A helical minibinder against a single-stranded DNA-binding protein

Our target was a single-stranded DNA-binding protein from Ignavibacteriota, with this sequence: MAQSLNKILLIGYVGRDAELRYTNSGMAVLKFSLATDQNQKDQNGNWQKSTIWHDIVCFDKLAESMKELVKKGRRVYVEGRLSKRDYTDKQNIKRYVVEVVAENLILLDKPAAAADEGMTEPEVDSQVSEPPAADITPETNPEEDLPF

Our starting binder was this 81-residue design: DEYMRMFARVLMLFVKMREQLQRYIKTGDERYKRAAYNTGVEYAKLLAEFKRYTEENGYPEENVDALETLQENFRQMFLNQ

The predicted pose of the binder on its target:
């Protein structure tokens, strides 16, 4: 059982089209960059943008399913874990790799065609029923009673 | 800032609720079912508050839209299993 927490949640924009590669064992690996922006006021009260670039990697079936969907400019929810590694390169220099290993990816872009749904909401009268005072009944299945 | 703090809080409640429901499905333990419902009620309240704050302060709708997309993705996954 893990004694620590390693969880990363990101929402941002894809910086470059994802690159699909395969390991020596044939495992699919999809890599892309994700930009997260932070707006902060400077000392003059003006909003300034600060951007952090994250290296995202995903493996196996997730990599295969997302390879054609993760394109530059797409907005993506990423859920995963932080991976930090080092290695020594051919010039005997120590290098550091920091990546987010994605466990879940969800595209957040809305289709443009869905914007024109005009809606009129009908007014609905409610009726009040007095419950029996003495009964305690079990609650319903929460899967059917999601509050949202 | 306050806007991003609210956004993060709503997102964290959503993730918590999802994890609680997944544990209920895996274990059958009704305590997770009740916990998930309670977390979901709090999530819904805070989401509504975040939507109002977003509108009242002129922020773009993209983070509200993101939360609603995540919610719908979860609903579809859960109901279509």
């Amino acid at each position: 059982m893990a004694q620590s927490l390693n969880k990363i949640l990101l929402i941002g924009y894809v910086g470059r089209d994802a690159e699909l590669r395969y390991t020596n064992s044939g495992m699919a690996v999809l890599k892309f960059s994700l930009a997260t922006d932070q707006n902060q006021k400077d000392q003059n009260g003006n909003w300034q943008k600060s951007t952090i670039w994250h290296d995202i990697v995903c493996f196996d079936k997730l990599a295969e399913s997302m390879k054609e969907l993760v394109k530059k400019g797409r907005r993506v929810y990423v859920e995963g874990r932080l991976s930090k590694r080092d290695y020594t390169d051919k010039q005997n220099i120590k290098r550091y790799v920091v990546e987010v290993v994605a466990e879940n990816l969800i595209l957040l872009d809305k289709p443009a065609a869905a914007a024109d749904e005009g809606m009129t909401e009908p007014e609905v009268d409610s009726q009040v029923s007095e419950p029996p005072a003495a009964d305690i009944t079990p609650e319903t299945n929460p899967e059917e009673d999601l509050p949202f | 800032d306050e806007y991003m703090r609210m956004f993060a809080r709503v997102l964290m409640l959503f993730v918590k609720m999802r994890e609680q429901l997944q544990r209920y499905i895996k274990t059958g333990d009704e305590r997770y079912k009740r916990a998930a419902y309670n977390t979901g009620v709090e999530y819904a309240k805070l989401l509504a508050e975040f939507k109002r704050y977003t509108e009242e302060n002129g922020y773009p709708e993209e983070n509200v839209d993101a939360l609603e997309t995540l919610q719908e993705n979860f609903r579809q996954m859960f109901l279509n299993q």

The site had two parts. One was a patch of the target's strands and adjoining loop, where I11, Y77, I106 and L108 offered greasy surface near the polar Y13, R75 and E79. The other was the hydrophobic tip of its acidic C-terminal tail, ending in F148.

From the binder's third helix, A66, T69 and L70 rested on target L108, with L70 also reaching Y77 and I106, and N73 touching I106. Binder E62 and N63 engaged target R75, and E62 also hydrogen-bonded to Y13. From the first helix, F7 met target I11, while R18 formed a salt bridge with target E79 and E19 sat near that same negative charge. Binder M17, Y43, Q71 and R75 gathered around target F148.

Every structure here, and every gain, loss or tie, was a computational estimate rather than a measurement. Each trial was compared with the parent, meaning the best design up to that point, and all substitutions were in the binder.

Trial 1. Following L79I, the complex showed essentially unchanged predicted binding. Neither leucine nor isoleucine made a lasting contact with the target from this spot in the third helix, so moving the branch of the side chain apparently had little to disturb. We kept the parent.

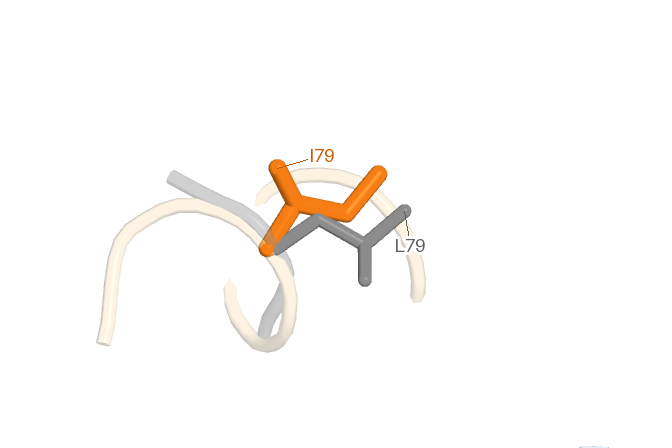
L79I, with the old side chain in gray and the new in orange; target residues, blue in these close-ups, are too distant to appear here. Each close-up shows one of several predicted models, with close polar atoms joined by dashes; the text goes by what most predictions agree on, which may be fewer bonds.

Trial 2. With V41T, the models suggested, binding would be more or less untouched. In the second helix, valine had only grazed target P147, and the similarly shaped but more polar threonine lost that touch. The binder shifted and its Y43 left target F148. Neither contact seemed essential, and V41 stayed.

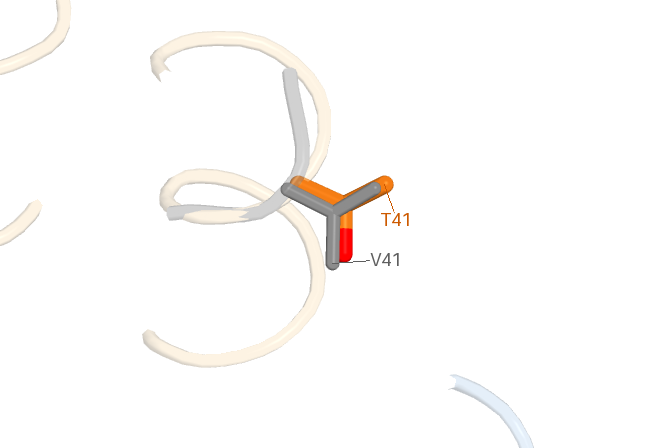
V41T, with no target residue near enough to be drawn.

Trial 3. Next came L79K, and predicted affinity for the target was maintained. Lysine brought a positive charge but, like leucine, found no steady partner. The pose moved, and binder M17, Y43 and Q71 all lost target F148. That this cost so little hinted that the tail had more than one acceptable position. The parent stood.

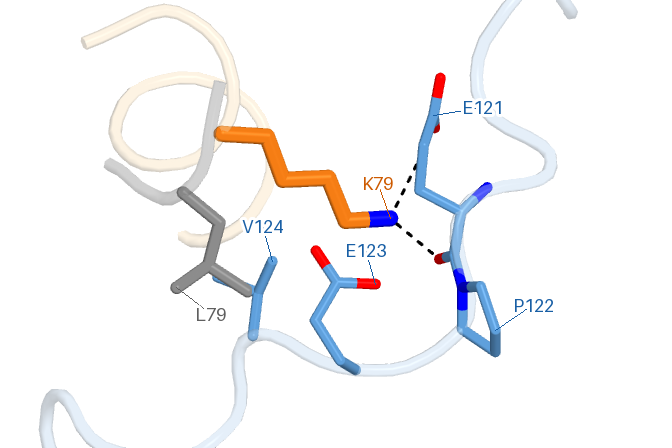
L79K, shown with target E121, P122, E123 and V124.

Trial 4. Following A66W, predicted binding was severely impaired. The small alanine in the third helix had sat against target L108, whereas with tryptophan the binder could not be placed reliably at all. We therefore had no new contacts to read, but the likely explanation was too little room for a double ring. We retained alanine.

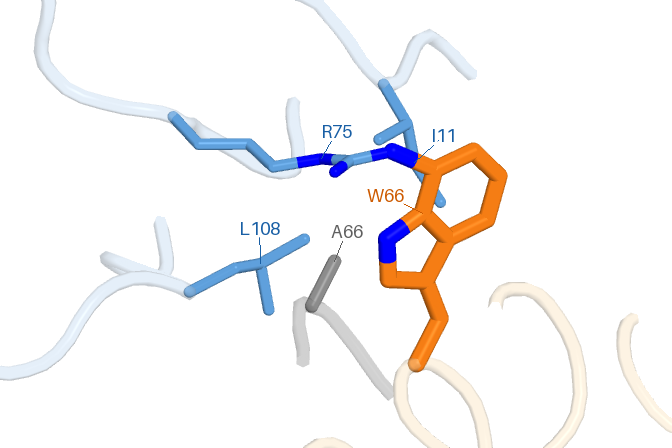
A66W, shown with target I11, R75 and L108.

Trial 5. If K33D were made, binding would probably be compromised, according to the calculation. Neither residue at this second-helix position held on to the target, but the binder moved and its E62 lost the hydrogen bond to target Y13. Placing a negative charge near the acidic tail may have been unfavorable, although no direct contact demonstrated that. K33 remained.

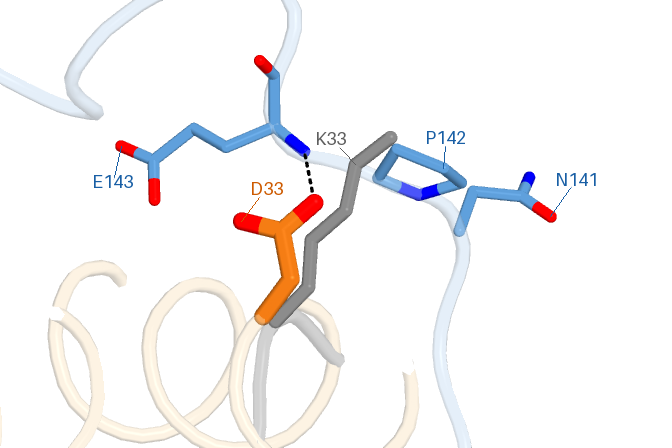
K33D, shown with target N141, P142 and E143.

Trial 6. We then came to I25L, with computed affinity holding about level. This first-helix position had no regular contact with the target before or after. The pose shifted, but exchanging one hydrophobic isomer for another offered the interface nothing evident, and the parent continued.

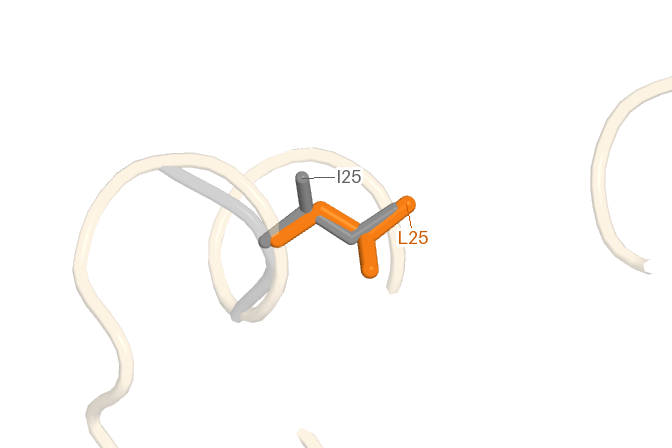
I25L, with no target residue close enough to show.

Trial 7. Following V41M, modelled binding was much as before. Methionine was longer and more flexible than valine, yet in a shifted pose it still only brushed target P147. Together with threonine, it suggested a tolerant position at the edge of the interface. We stayed with valine.

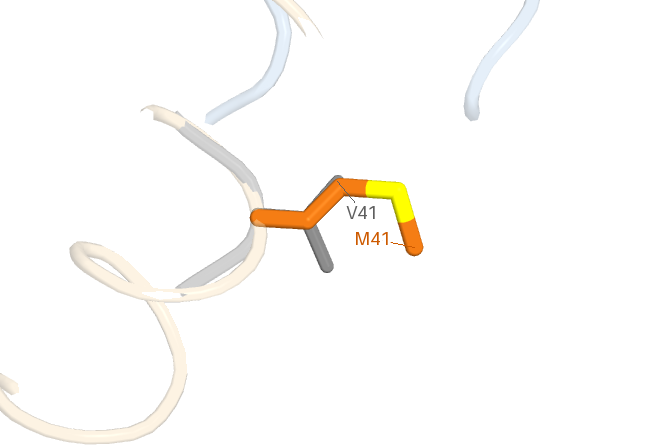
V41M, with no target residue within drawing range.

Trial 8. With A66Y, binding would be badly compromised, by our predictions. As with tryptophan, alanine's fit against target L108 gave way to a complex with no trustworthy arrangement. Both aromatic replacements pointed to the same inference, that the third helix lay too close to the target here to admit a large ring. Alanine was kept.

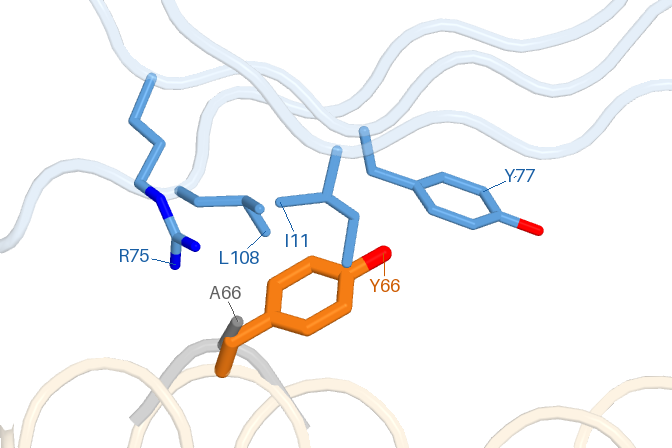
K-free overlay aside, A66Y is shown on the parent's pose with target I11, R75, Y77 and L108.

Trial 9. For K33H, predicted affinity was maintained. Where lysine had lacked a stable partner, histidine formed a hydrogen bond to target D145 in a shifted pose. A bond to a presumably mobile, water-exposed tail may have been worth little. The tie also suggested that the trouble with aspartate had been more than the loss of lysine. The parent was unchanged.

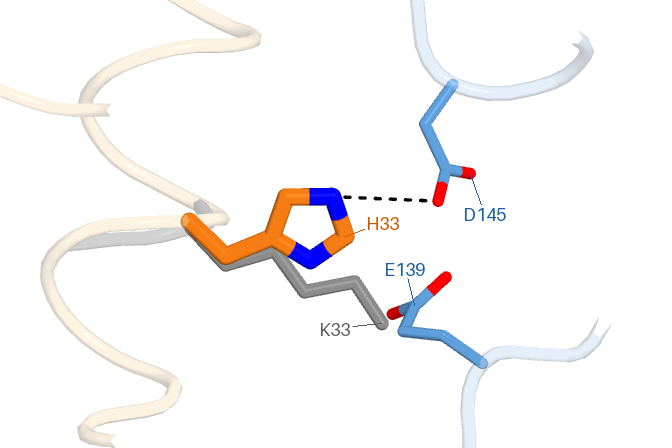
K33H, shown with target E139 and D145.

Trial 10. Following L21I, the complex showed about the same predicted binding. From the first helix, leucine and isoleucine each just skimmed target L146. The binder moved, but the different branching gave no firmer hold on the tail, and we kept L21.

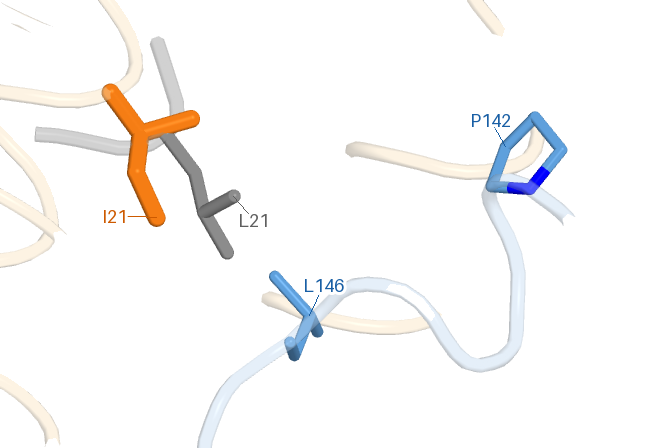
L21I, shown with target P142 and L146.

Trial 11. If L70Y were made, predicted binding would suffer greatly. Leucine had occupied the middle of the hydrophobic patch, reaching from the third helix to target Y77, I106 and L108. With tyrosine, no dependable pose emerged. Its longer, rigid ring and polar hydroxyl were probably a poor match for a space that leucine fitted well. L70 stayed.

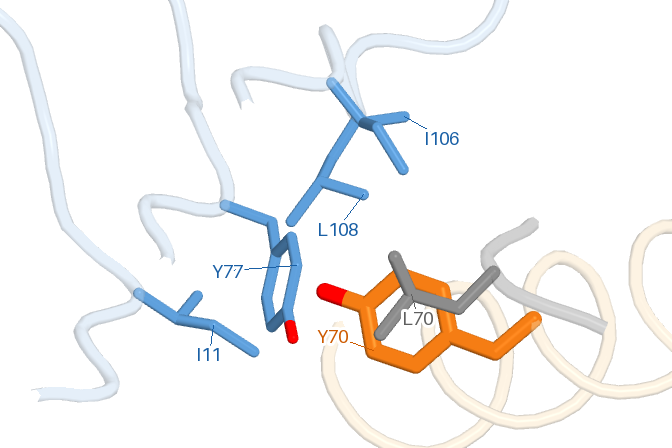
L70Y, overlaid on the parent's pose with target I11, Y77, I106 and L108.

Trial 12. Next was F78W, and predicted affinity improved. Phenylalanine, late in the third helix, had made no consistent contact, but tryptophan lay against target L146. Binder Y37 also reached L146, V41 settled onto target P147, and V15 met L9 on the target's strands. The broader ring plausibly gave the hydrophobic tip of the tail a more complete surface to rest on. This variant became the parent.

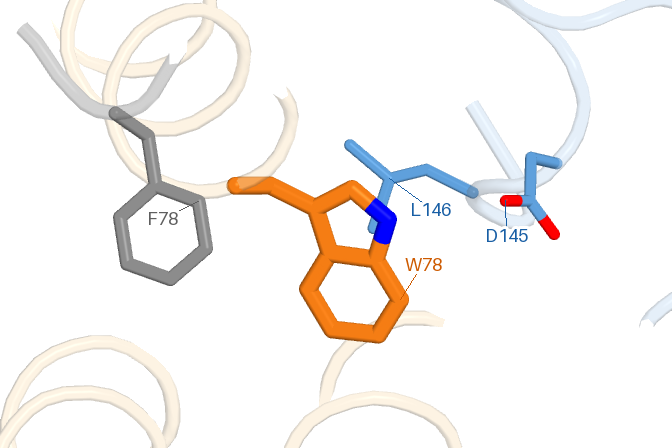
F78W, shown with target D145 and L146.

Trial 13. Following N63S, computed binding fell sharply. Asparagine, in the third helix, had hydrogen-bonded to target R75, which the shorter serine scarcely reached. Binder E62 also stopped packing against that arginine, and M12 lost target L9. Being polar was evidently insufficient: the amide's reach seemed to help seat the binder. We retained N63.

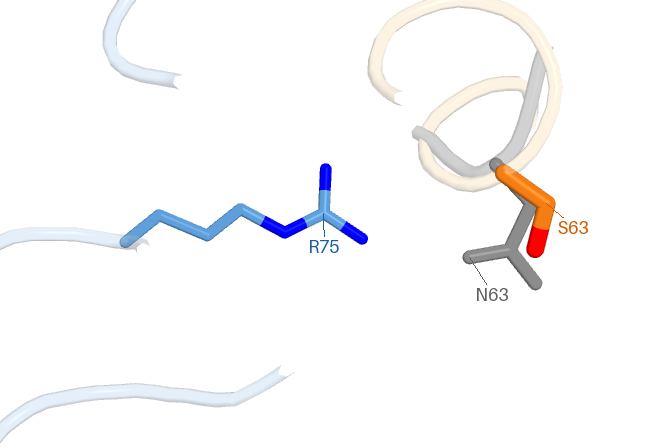
N63S, shown with target R75.

Trial 14. With R34K, binding would be effectively untouched, the prediction said. Both side chains were positive, and neither engaged the target steadily from this part of the second helix. The exchange had no apparent interaction to strengthen or break, so the F78W parent stood.

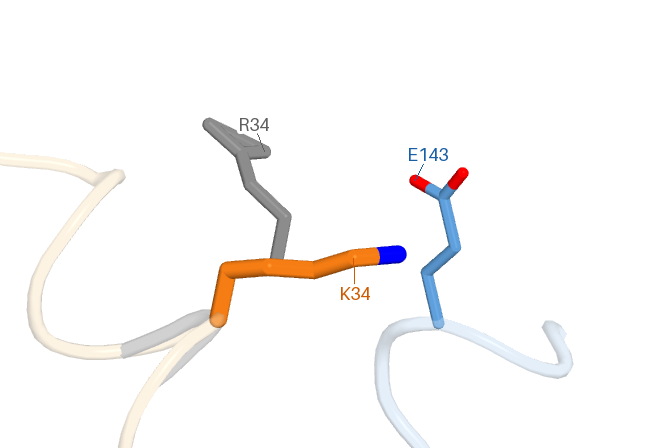
R34K, shown with target E143.

Trial 15. Then came T69V, and modelled affinity improved. Threonine in the third helix had rested on target L108; valine kept that contact and added K110. Replacing a hydroxyl with a methyl probably suited both the leucine and the hydrocarbon stem of the lysine. As the pose shifted, binder D65 gained packing and a salt bridge with target K110, and F14 reached I106, while M17, Y43 and A44 released F148. We carried T69V forward alongside F78W.

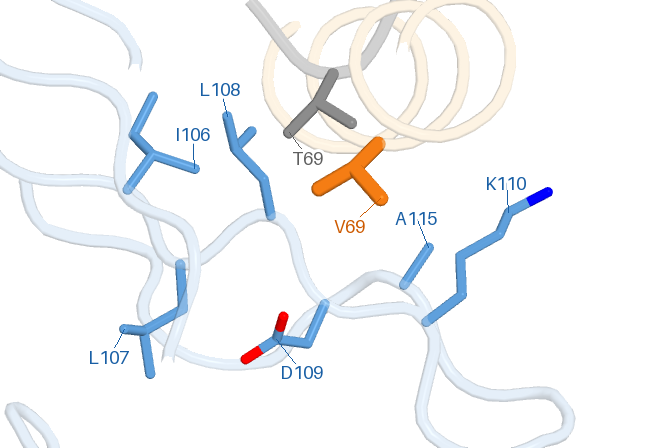
T69V, shown with target I106, L107, L108, D109, K110 and A115.

Trial 16. Following R34Q, predicted binding was about unchanged. Glutamine removed the charge and, like arginine, had no steady target partner. The binder shifted and its V69 lost target K110, which cautioned against crediting valine's benefit to that contact alone. We kept the parent.

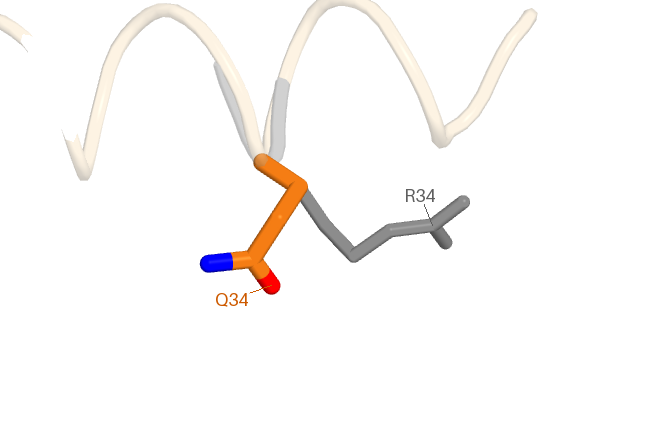
R34Q, with no target residue near enough to appear.

Trial 17. If Q76M were made, binding would be expected to stay about the same. Neither glutamine nor methionine held a contact from this third-helix position, so the added hydrophobic surface seemingly went unused. The neighboring binder R75 lost its packing against target L146 at no clear cost. Q76 remained.

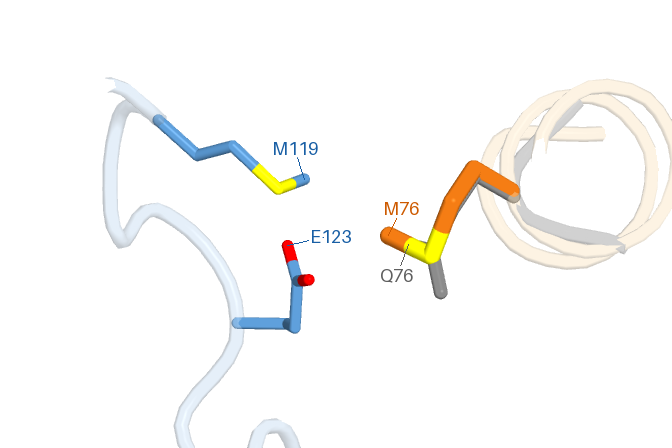
Q76M, shown with target M119 and E123.

Trial 18. For L79M, predicted affinity worsened. In this parent, unlike the starting design, L79 lay against target L146, and methionine lost that contact. The pose shifted: binder M17, Y43 and A44 regained target F148, but L11 left I11, and F14 left Y77 and I106. Position 79 had tolerated isoleucine and lysine while it had no partner, so it may have mattered only once the tail lay against it. We retained leucine.

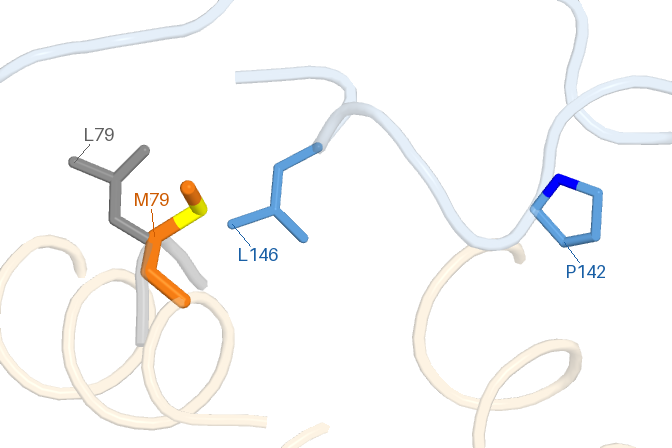
L79M, shown with target P142 and L146.

Trial 19. Following M12F, the complex showed impaired predicted binding. Methionine in the first helix had touched target L9, and the stiffer phenylalanine did not, perhaps because it could not bend to fit. The binder moved, its L11 and F14 lost target I11 and I106 respectively, and its E68 lost a salt bridge to K110. Again M17, Y43 and A44 recovered target F148, and again that did not appear to compensate. M12 stayed.

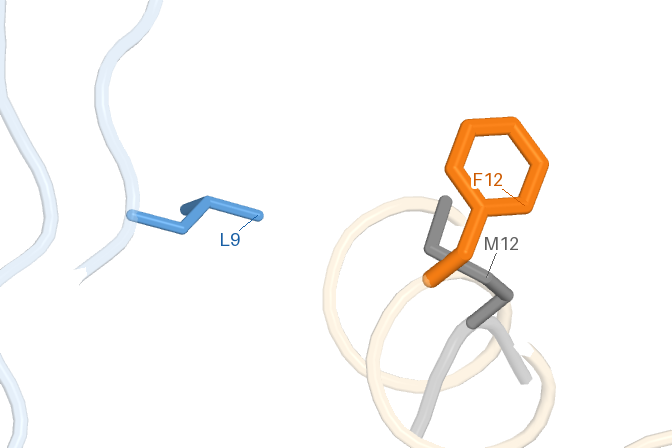
M12F, shown with target L9.

The best design overall carried T69V/F78W. It had a confidently modelled interface and was predicted to bind far better than the start.

Its sequence was: DEYMRMFARVLMLFVKMREQLQRYIKTGDERYKRAAYNTGVEYAKLLAEFKRYTEENGYPEENVDALEVLQENFRQMWLNQ

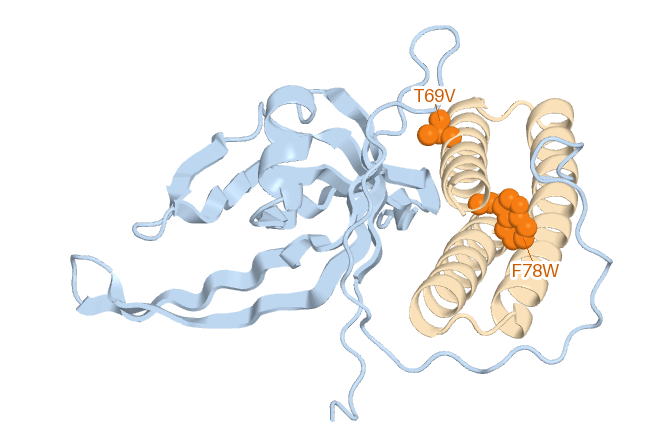
The final complex, with the target in pale blue, the binder in pale orange and the T69V/F78W side chains as orange spheres.

So what did this target want? The predictions favored a close hydrophobic fit over its strands and adjoining loop: a small binder residue at 66 against target L108, leucine at 70 among Y77, I106 and L108, and valine over threonine at 69. The binder's first helix extended that surface, with flexible M12 and V15 on target L9, F7 and L11 on I11, and F14 on Y77 and I106.

At the rim, they favored asparagine at binder 63, long enough to hydrogen-bond to target R75, beside E62 bonding to Y13. The final model also paired binder R18 with target E79, E19 with K7, and D65 and E68 with K110, although those binder residues were never varied. For the tail, they favored tryptophan at 78 and leucine at 79, which joined binder Y37, V41, Q71, F74 and R75 in cradling target L146, P147 and F148.

The predictions argued most strongly against large aromatics at binder 66, tyrosine at 70 and serine at 63. They also disfavored aspartate at 33, phenylalanine at 12 and, once the tail lay against it, methionine at 79. Above all, they favored holding the tail without giving up the fit on the strands.